Minibinder mutations against a YceI-like protein

The target is a lipid/polyisoprenoid-binding YceI-like domain-containing protein from Actinomycetota.

Target sequence: MTAPSSELAPLPLVPGTWTLDTAHSSVTFQIRHLGVTNVRGRFDTFSATLAVGESLQSVAVDASIDLASINTNQADRDAHLRSTDFFDLAAHPAMTFVSTSISGSGEEYELTGDLSINGVTKPVTFAVEFYGVDTHPADGRVRSGFSATGEIKRSDYGINFNMPLGAGKLALADKVKIELDLQFIAP

Starting binder: MLSISLEEVTDAETVEEFAREALRRKVREEGIDAGEEVEEIVEAFVEYYKEGYYEPVKKVLLFLL

Folding the sequences together gives this model.
């Protein structure tokens, strides 16, 4: 039996705390509606940090998303999404993610962490693509680029708004697809 | 773009009119052939409205906007 390796190749990023460039990042979601259409939206206010150390295992991601910033480009729908049918904004105004582990190499990683919504915390895993680094011409600062996808079941977080349509069909799917485009600014 | 607004939905006839038009538009935007499913969904909304579920129906219809 060979000894297990405890070392994975680190992200090719300068060690330190990288901060999210919100102007060049997006947090989006999609949910199936009525089985035949999709509702798509985003959150306009969010923040995150990426801590990079000497090994892959030292990577830590912390994120906070202001739930009131939900935006589906329809004011009445957005007002309903901000109601207690979906979120407990009075007690839990933010959705948070705290990473717990990462695996992968090169350009493809899986990032697992604790996602908290409405006071309920569940593990979620994102599939992450790393695009590398580049120096942004506007400010001369180095940025790292990523995309990530994942999915959750909203019922796991107590978000049960729905309407049965007969034959076992529901008006809104339980699965929420999450798509992230992220740029982090070097320390 | 819809013939009536959600604020004008006040009875089963206007539920049917709104839901059918909005759903057909949304299905067309997605490129999906779902005509039979559209009519089944519209019928479900109409039945819910007749049973007195006015606000729940309107809340779900919001997602078609």
């Amino acid at each position: 039996m060979t000894a297990p390796s405890s070392e994975l190749a680190p992200l090719p990023l300068v060690p330190g705390t990288w901060t999210l460039d919100t102007a060049h990042s997006s947090v989006t979601f999609q949910i199936r509606h009525l089985g035949v259409t999709n509702v798509r939206g985003r959150f306009d206010t969010f923040s995150a940090t990426l801590a990079v150390g000497e090994s892959l295992q030292s990577v830590a991601v912390d994120a906070s998303i202001d739930l009131a910033s939900i935006n589906t480009n329809q004011a009445d729908r957005d007002a309903h999404l901000r109601s207690t049918d979906f979120f407990d904004l009075a007690a839990h105004p933010a959705m948070t993610f705290v990473s717990t582990s990462i695996s992968g190499s090169g350009e493809e990683y899986e990032l697992t962490g604790d996602l908290s919504i409405n006071g309920v915390t569940k593990p979620v895993t994102f599939a992450v693509e790393f695009y590398g680094v580049d120096t942004h011409p506007a400010d001369g600062r180095v940025r790292s680029g990523f995309s990530a996808t994942g999915e959750i079941k909203r019922s796991d977080y107590g978000i049960n708004f729905n309407m049965p349509l007969g034959a076992g069909k529901l008006a809104l799917a339980d699965k929420v697809k999450i798509e992230l485009d992220l740029q982090f600014i070097a320390p | 773009m819809l013939s009536i607004s959600l604020e004008e939905v006040t009875d089963a006839e206007t539920v049917e009119e709104f839901a059918r038009e909005a759903l057909r538009r949304k299905v067309r935007e997605e490129g999906i052939d779902a005509g039979e499913e559209v009519e089944e969904i519209v019928e479900a909304f109409v039945e819910y409205y007749k049973e007195g579920y006015y606000e729940p129906v309107k809340k779900v219809l919001l997602f078609l906007l």

Every structure here, and every gain, loss or tie in binding, is computed rather than measured.

Round 1. K59N and F63L change the binder's third helix. K59 touches target H80 and F161 and forms a salt bridge with D85. F63 sits among target H33, V39, R77, L81, F86 and L172, its backbone hydrogen-bonding to R77. The variant is predicted to be a weaker binder than the start, which is kept. It cannot be placed reliably on the target. Losing the salt bridge may matter, but the two mutations' effects cannot be separated.

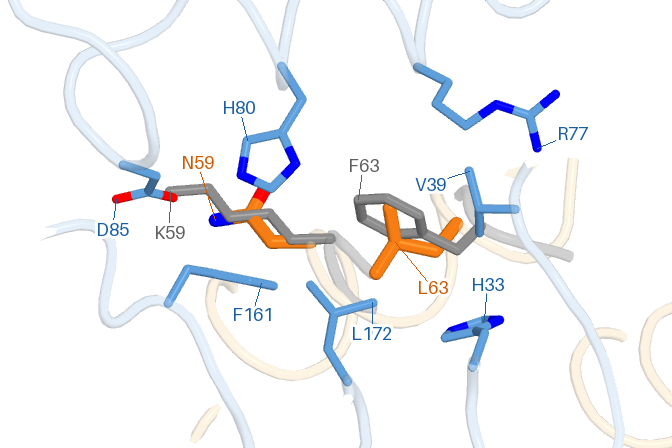
K59N and F63L near target H33, R77, H80 and D85, with old side chains in gray, new ones in orange and target residues in blue. Throughout, dashed lines are the polar contacts of just the one model drawn; the description keeps to bonds found in a majority of the models.

Round 2. A44Q lengthens a helix 2 residue that touches target L165. Computationally, the variant binds comparably to the starting design, and it is not adopted. Glutamine keeps the same contact, suggesting spare room here but little for an amide to gain.

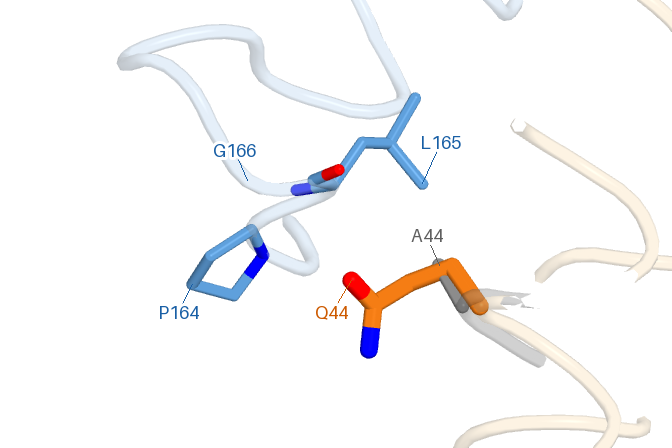
A44Q beside target P164, L165 and G166.

Round 3. L64I alters a helix 3 residue resting against target H33 and L34. The mutation is predicted to compromise binding and is dropped. Isoleucine reaches both partners, so the contacts do not explain the loss. Its branch near the backbone may suit the site or the helix less well.

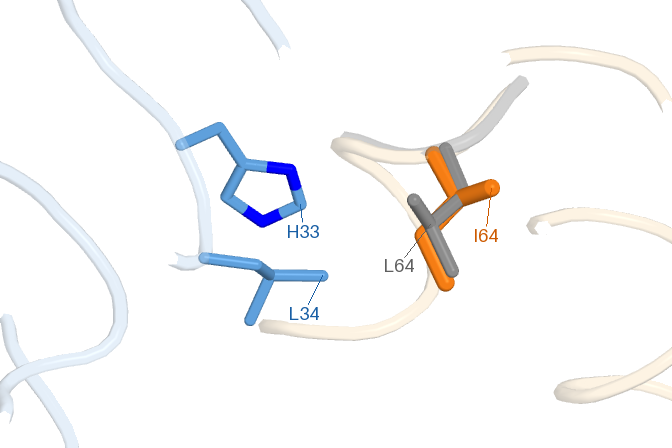
L64I with target H33 and L34.

Round 4. E37A and Y48F both lie in helix 2. E37 touches target V36, while Y48 lies against target M163 and P164 and hydrogen-bonds to the P164 backbone. The variant is modelled as the weaker binder and is set aside. A37 only grazes V36, and F48, lacking the hydroxyl, retains just the nonpolar contact with P164. Either loss could be responsible.

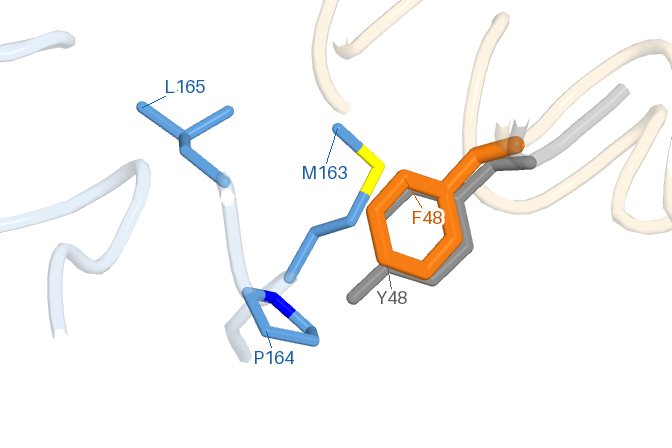
Y48F beside target M163, P164 and L165.

Round 5. I41E puts an acid in helix 2, where isoleucine meets target L34 and L165. Computed binding compares very unfavorably with the starting design, which stays. No reliable complex emerges, probably because a charge is costly to bury between two leucines.

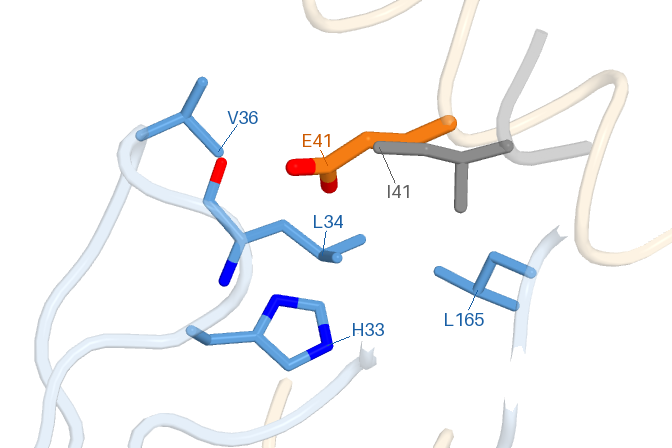
I41E near target H33, L34, V36 and L165.

Round 6. A34D changes a binder loop residue that touches target V36. It is predicted to compromise binding severely and is discarded. The binder's position becomes uncertain. A larger, charged side chain probably fits poorly where a methyl group met valine.

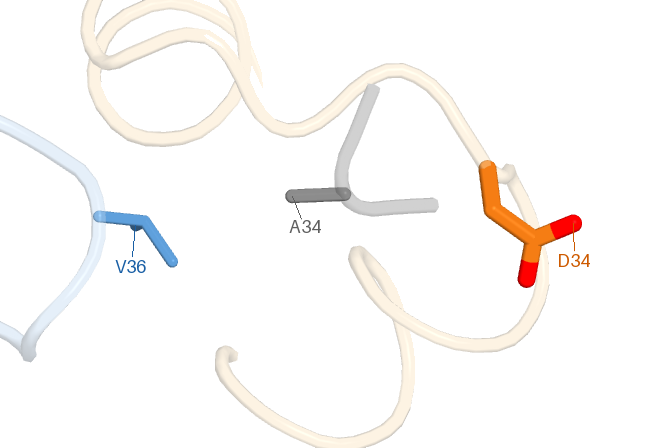
A34D near target V36, with the variant laid onto the earlier design's pose.

Round 7. L23S and A34W replace a helix 1 leucine touching target L34 and the loop alanine beside target V36. The variant is expected to be the weaker binder and is not kept. Its placement is again uncertain. Serine offers less nonpolar surface and tryptophan may crowd the loop, but neither is tested alone.

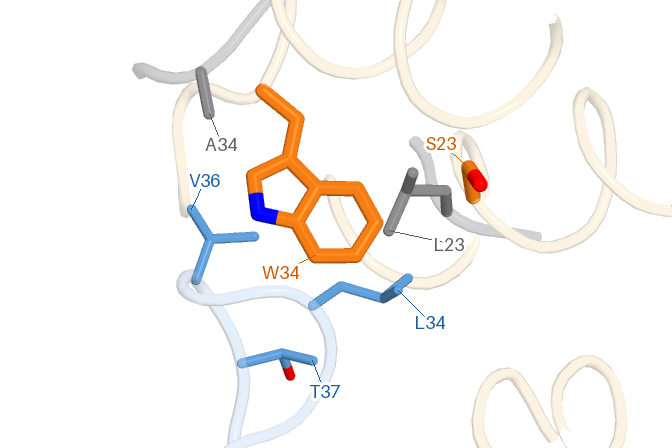
L23S and A34W with target L34, V36 and T37.

Round 8. A22V changes a helix 1 residue with no consistent target contact. Computationally, it binds unfavorably compared with the starting design, which remains the best design so far. Valine makes no steady contact either, and binder L62 loses touch with target H80. The effect is presumably indirect, perhaps because valine favors helices less than alanine does.

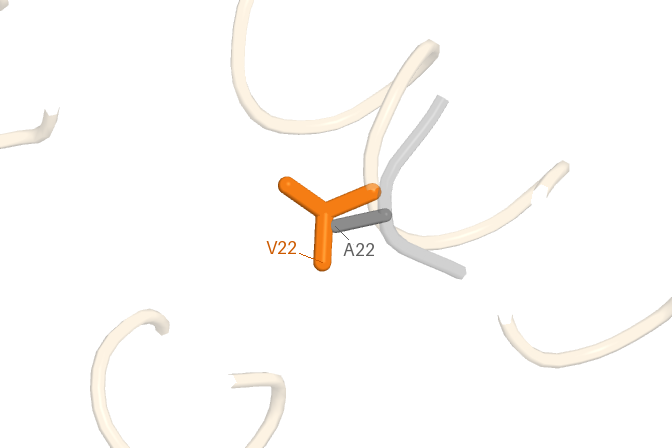
A22V, with no target residue close enough to be drawn.

Round 9. V60Q changes a helix 3 residue that touches target F161, M163 and A171 and hydrogen-bonds through its backbone to H33. The mutation is predicted to boost binding, giving a new best design so far. Glutamine keeps the nonpolar contacts and now bonds to H33 through its side chain, so a longer residue with a polar tip seems to suit this mixed patch. Binder K26 gains a hydrogen bond to the target N38 backbone, binder F63 reaches target F161, and the binder L65 backbone bonds to target R77. Binder Y48 loses its bond to target P164.

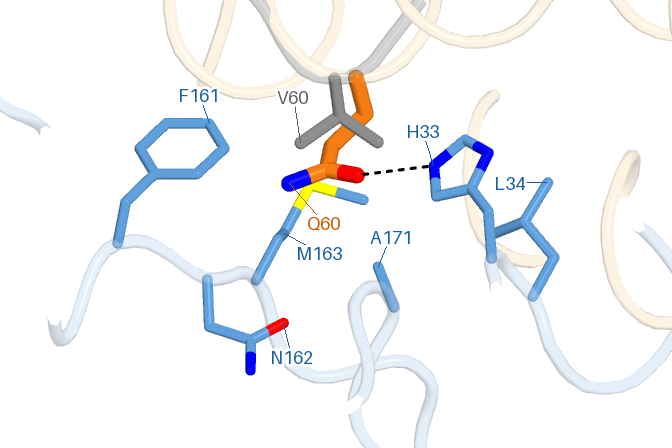
V60Q among target H33, F161, N162, M163 and A171.

Round 10. V27L, added on top of V60Q, enlarges a helix 1 residue touching target V36. The variant is predicted to be the stronger binder and is carried forward. Leucine reaches target T37 as well as V36, probably covering this strand better. That apparently outweighs the contacts lost between binder L23 and target L34, and binder Q60 and target A171.

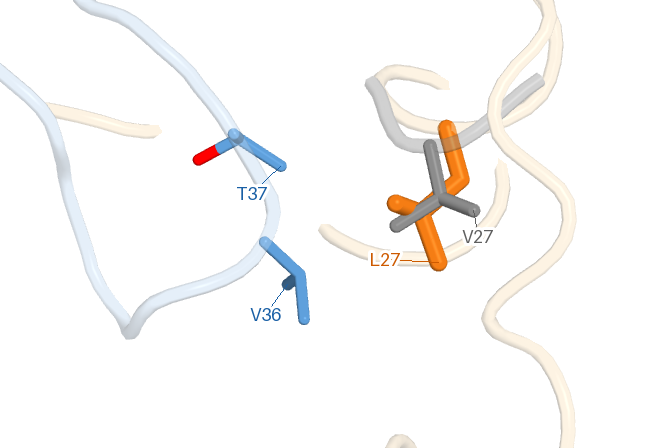
V27L against target V36 and T37.

Round 11. F63Q replaces the helix 3 ring surrounded by target H33, V39, R77, L81, F86, F161 and L172. Computed binding is far poorer than for the best design so far, and the mutation is dropped. The binder has no dependable placement. This largely hydrophobic pocket probably cannot make up for the water an amide loses on burial.

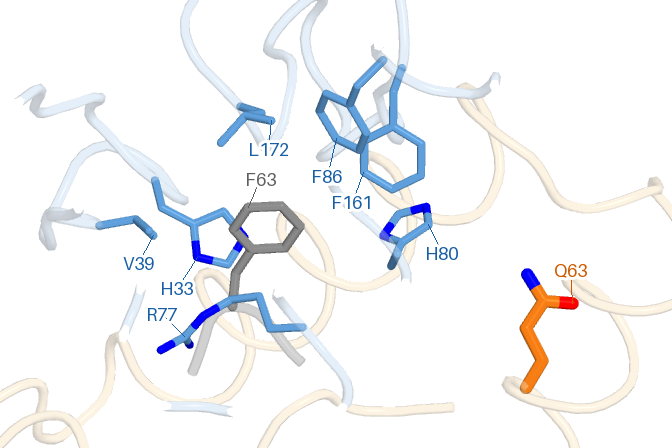
F63Q near target H33, V39, R77, F86 and L172, with the variant laid onto the earlier design's pose.

Round 12. E37D shortens the helix 2 glutamate that touches target V36. It is predicted to compromise binding and is not kept. Aspartate hardly reaches V36, like alanine in round 4, although binder Q60 regains target A171. Since the charge is unchanged, side-chain length is the likely issue.

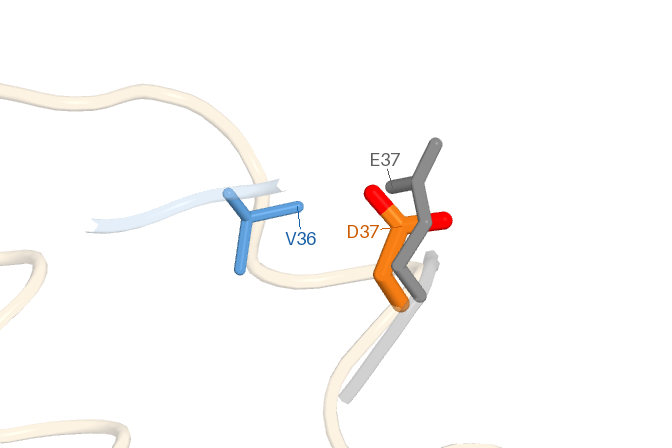
E37D beside target V36.

Round 13. L64F puts a ring where the binder's leucine meets target H33 and L34. The variant is modelled as much the weaker binder and is rejected. Phenylalanine touches both residues, but the binder L65 backbone loses its hydrogen bond to target R77. The added bulk may displace the binder's C-terminus.

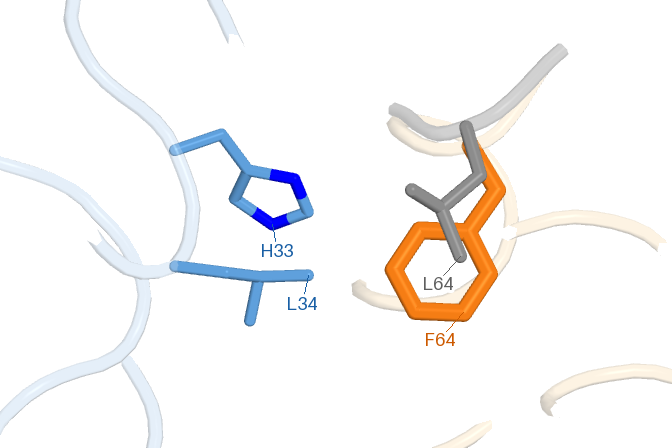
L64F with target H33 and L34.

Round 14. Y53G changes a binder loop residue with no steady target contact, while F63L shrinks the side chain in the pocket from round 11. Computationally, the variant binds favorably compared with the best design so far, and both mutations are carried forward. G53 stays clear of the target. L63 keeps target H33, V39, R77 and L172 but gives up L81, F86 and F161. Binder I32 gains target T37, and binder Q60 switches its hydrogen bond from target H33 to the N162 backbone. Glycine may relax the loop, but neither mutation can be credited alone, and F63L fared differently alongside K59N in round 1.

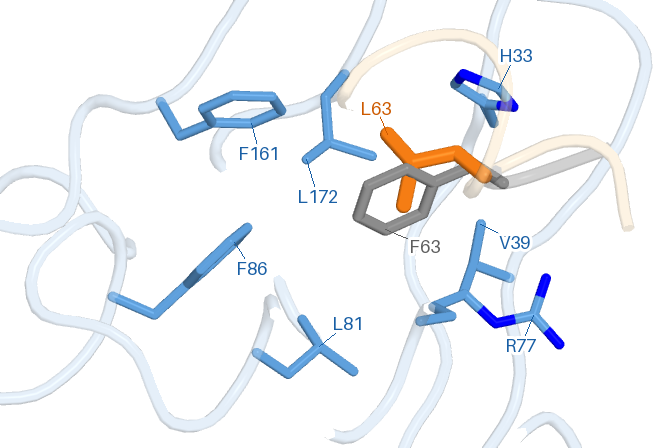
F63L among target H33, V39, R77, L81, F86 and L172.

Round 15. L64Y again replaces the binder leucine against target H33 and L34. It is predicted to compromise binding heavily and is discarded. No trustworthy bound arrangement is found. Together with the isoleucine and phenylalanine results, this suggests a site particular to leucine's shape, with little room for a ring.

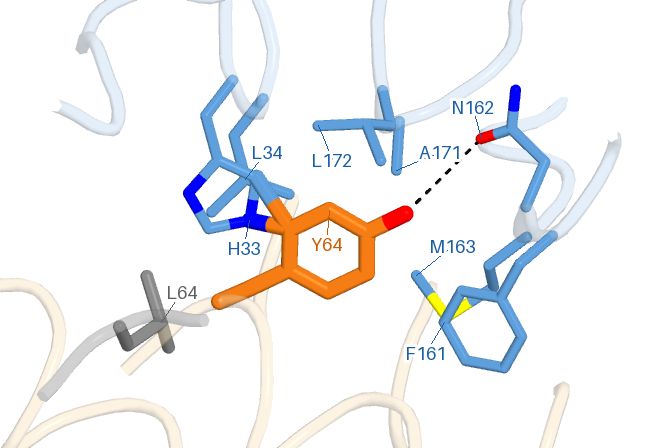
L64Y near target H33, L34, F161 and M163.

Round 16. E37R reverses the charge of the helix 2 residue touching target V36. The variant is predicted to be about equally strong and is not adopted. Arginine keeps the V36 contact, supporting the importance of length, but lies near the like charge of target K169. Binder I41 gains target V36, binder V57 gains target M163, and binder Q60 bonds to target H33 again instead of N162. These changes may offset one another.

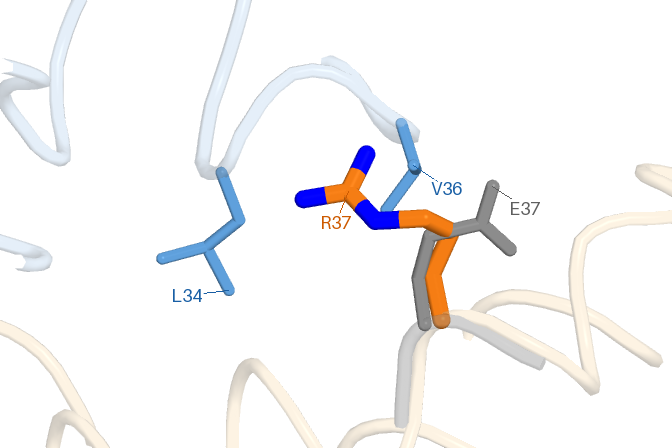
E37R near target L34 and V36.

The best design overall comes from round 14 and carries V27L, Y53G, V60Q and F63L. It is predicted to bind far better than the start, with a confidently modelled interface.

Final binder: MLSISLEEVTDAETVEEFAREALRRKLREEGIDAGEEVEEIVEAFVEYYKEGGYEPVKKQLLLLL

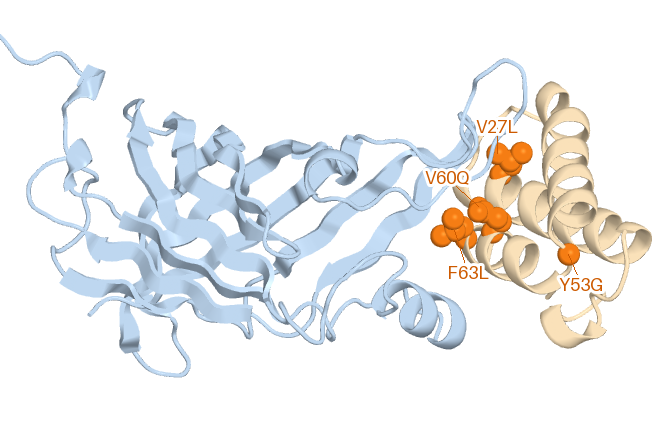
The final complex, with the target in pale blue, the binder in pale orange and side chains that differ from the start as orange spheres.

The predictions favor a nonpolar cover over target L34 and V36. On the binder, this means leucine at 27 and 64, a hydrophobic residue at 41, small alanine at 34, and a long side chain of either charge at 37. Binder 63 needs a hydrophobic side chain for the pocket around target H33, V39, R77 and L172, where both leucine and phenylalanine can fit. Glutamine is favored over valine at binder 60, touching target F161 and M163 while hydrogen-bonding to H33 or N162.

Binder F45 and Y48 also cover target M163, and position 44 accepts alanine or glutamine. The final model has salt bridges from binder E30 to target R40 and binder K59 to target D85, plus backbone hydrogen bonds from binder L62 and L65 to target R77, though none is tested alone. The predictions argue against an acid at binder 34 or 41, an amide at 63, a shorter side chain at 37, isoleucine or an aromatic ring at 64, and valine at 22.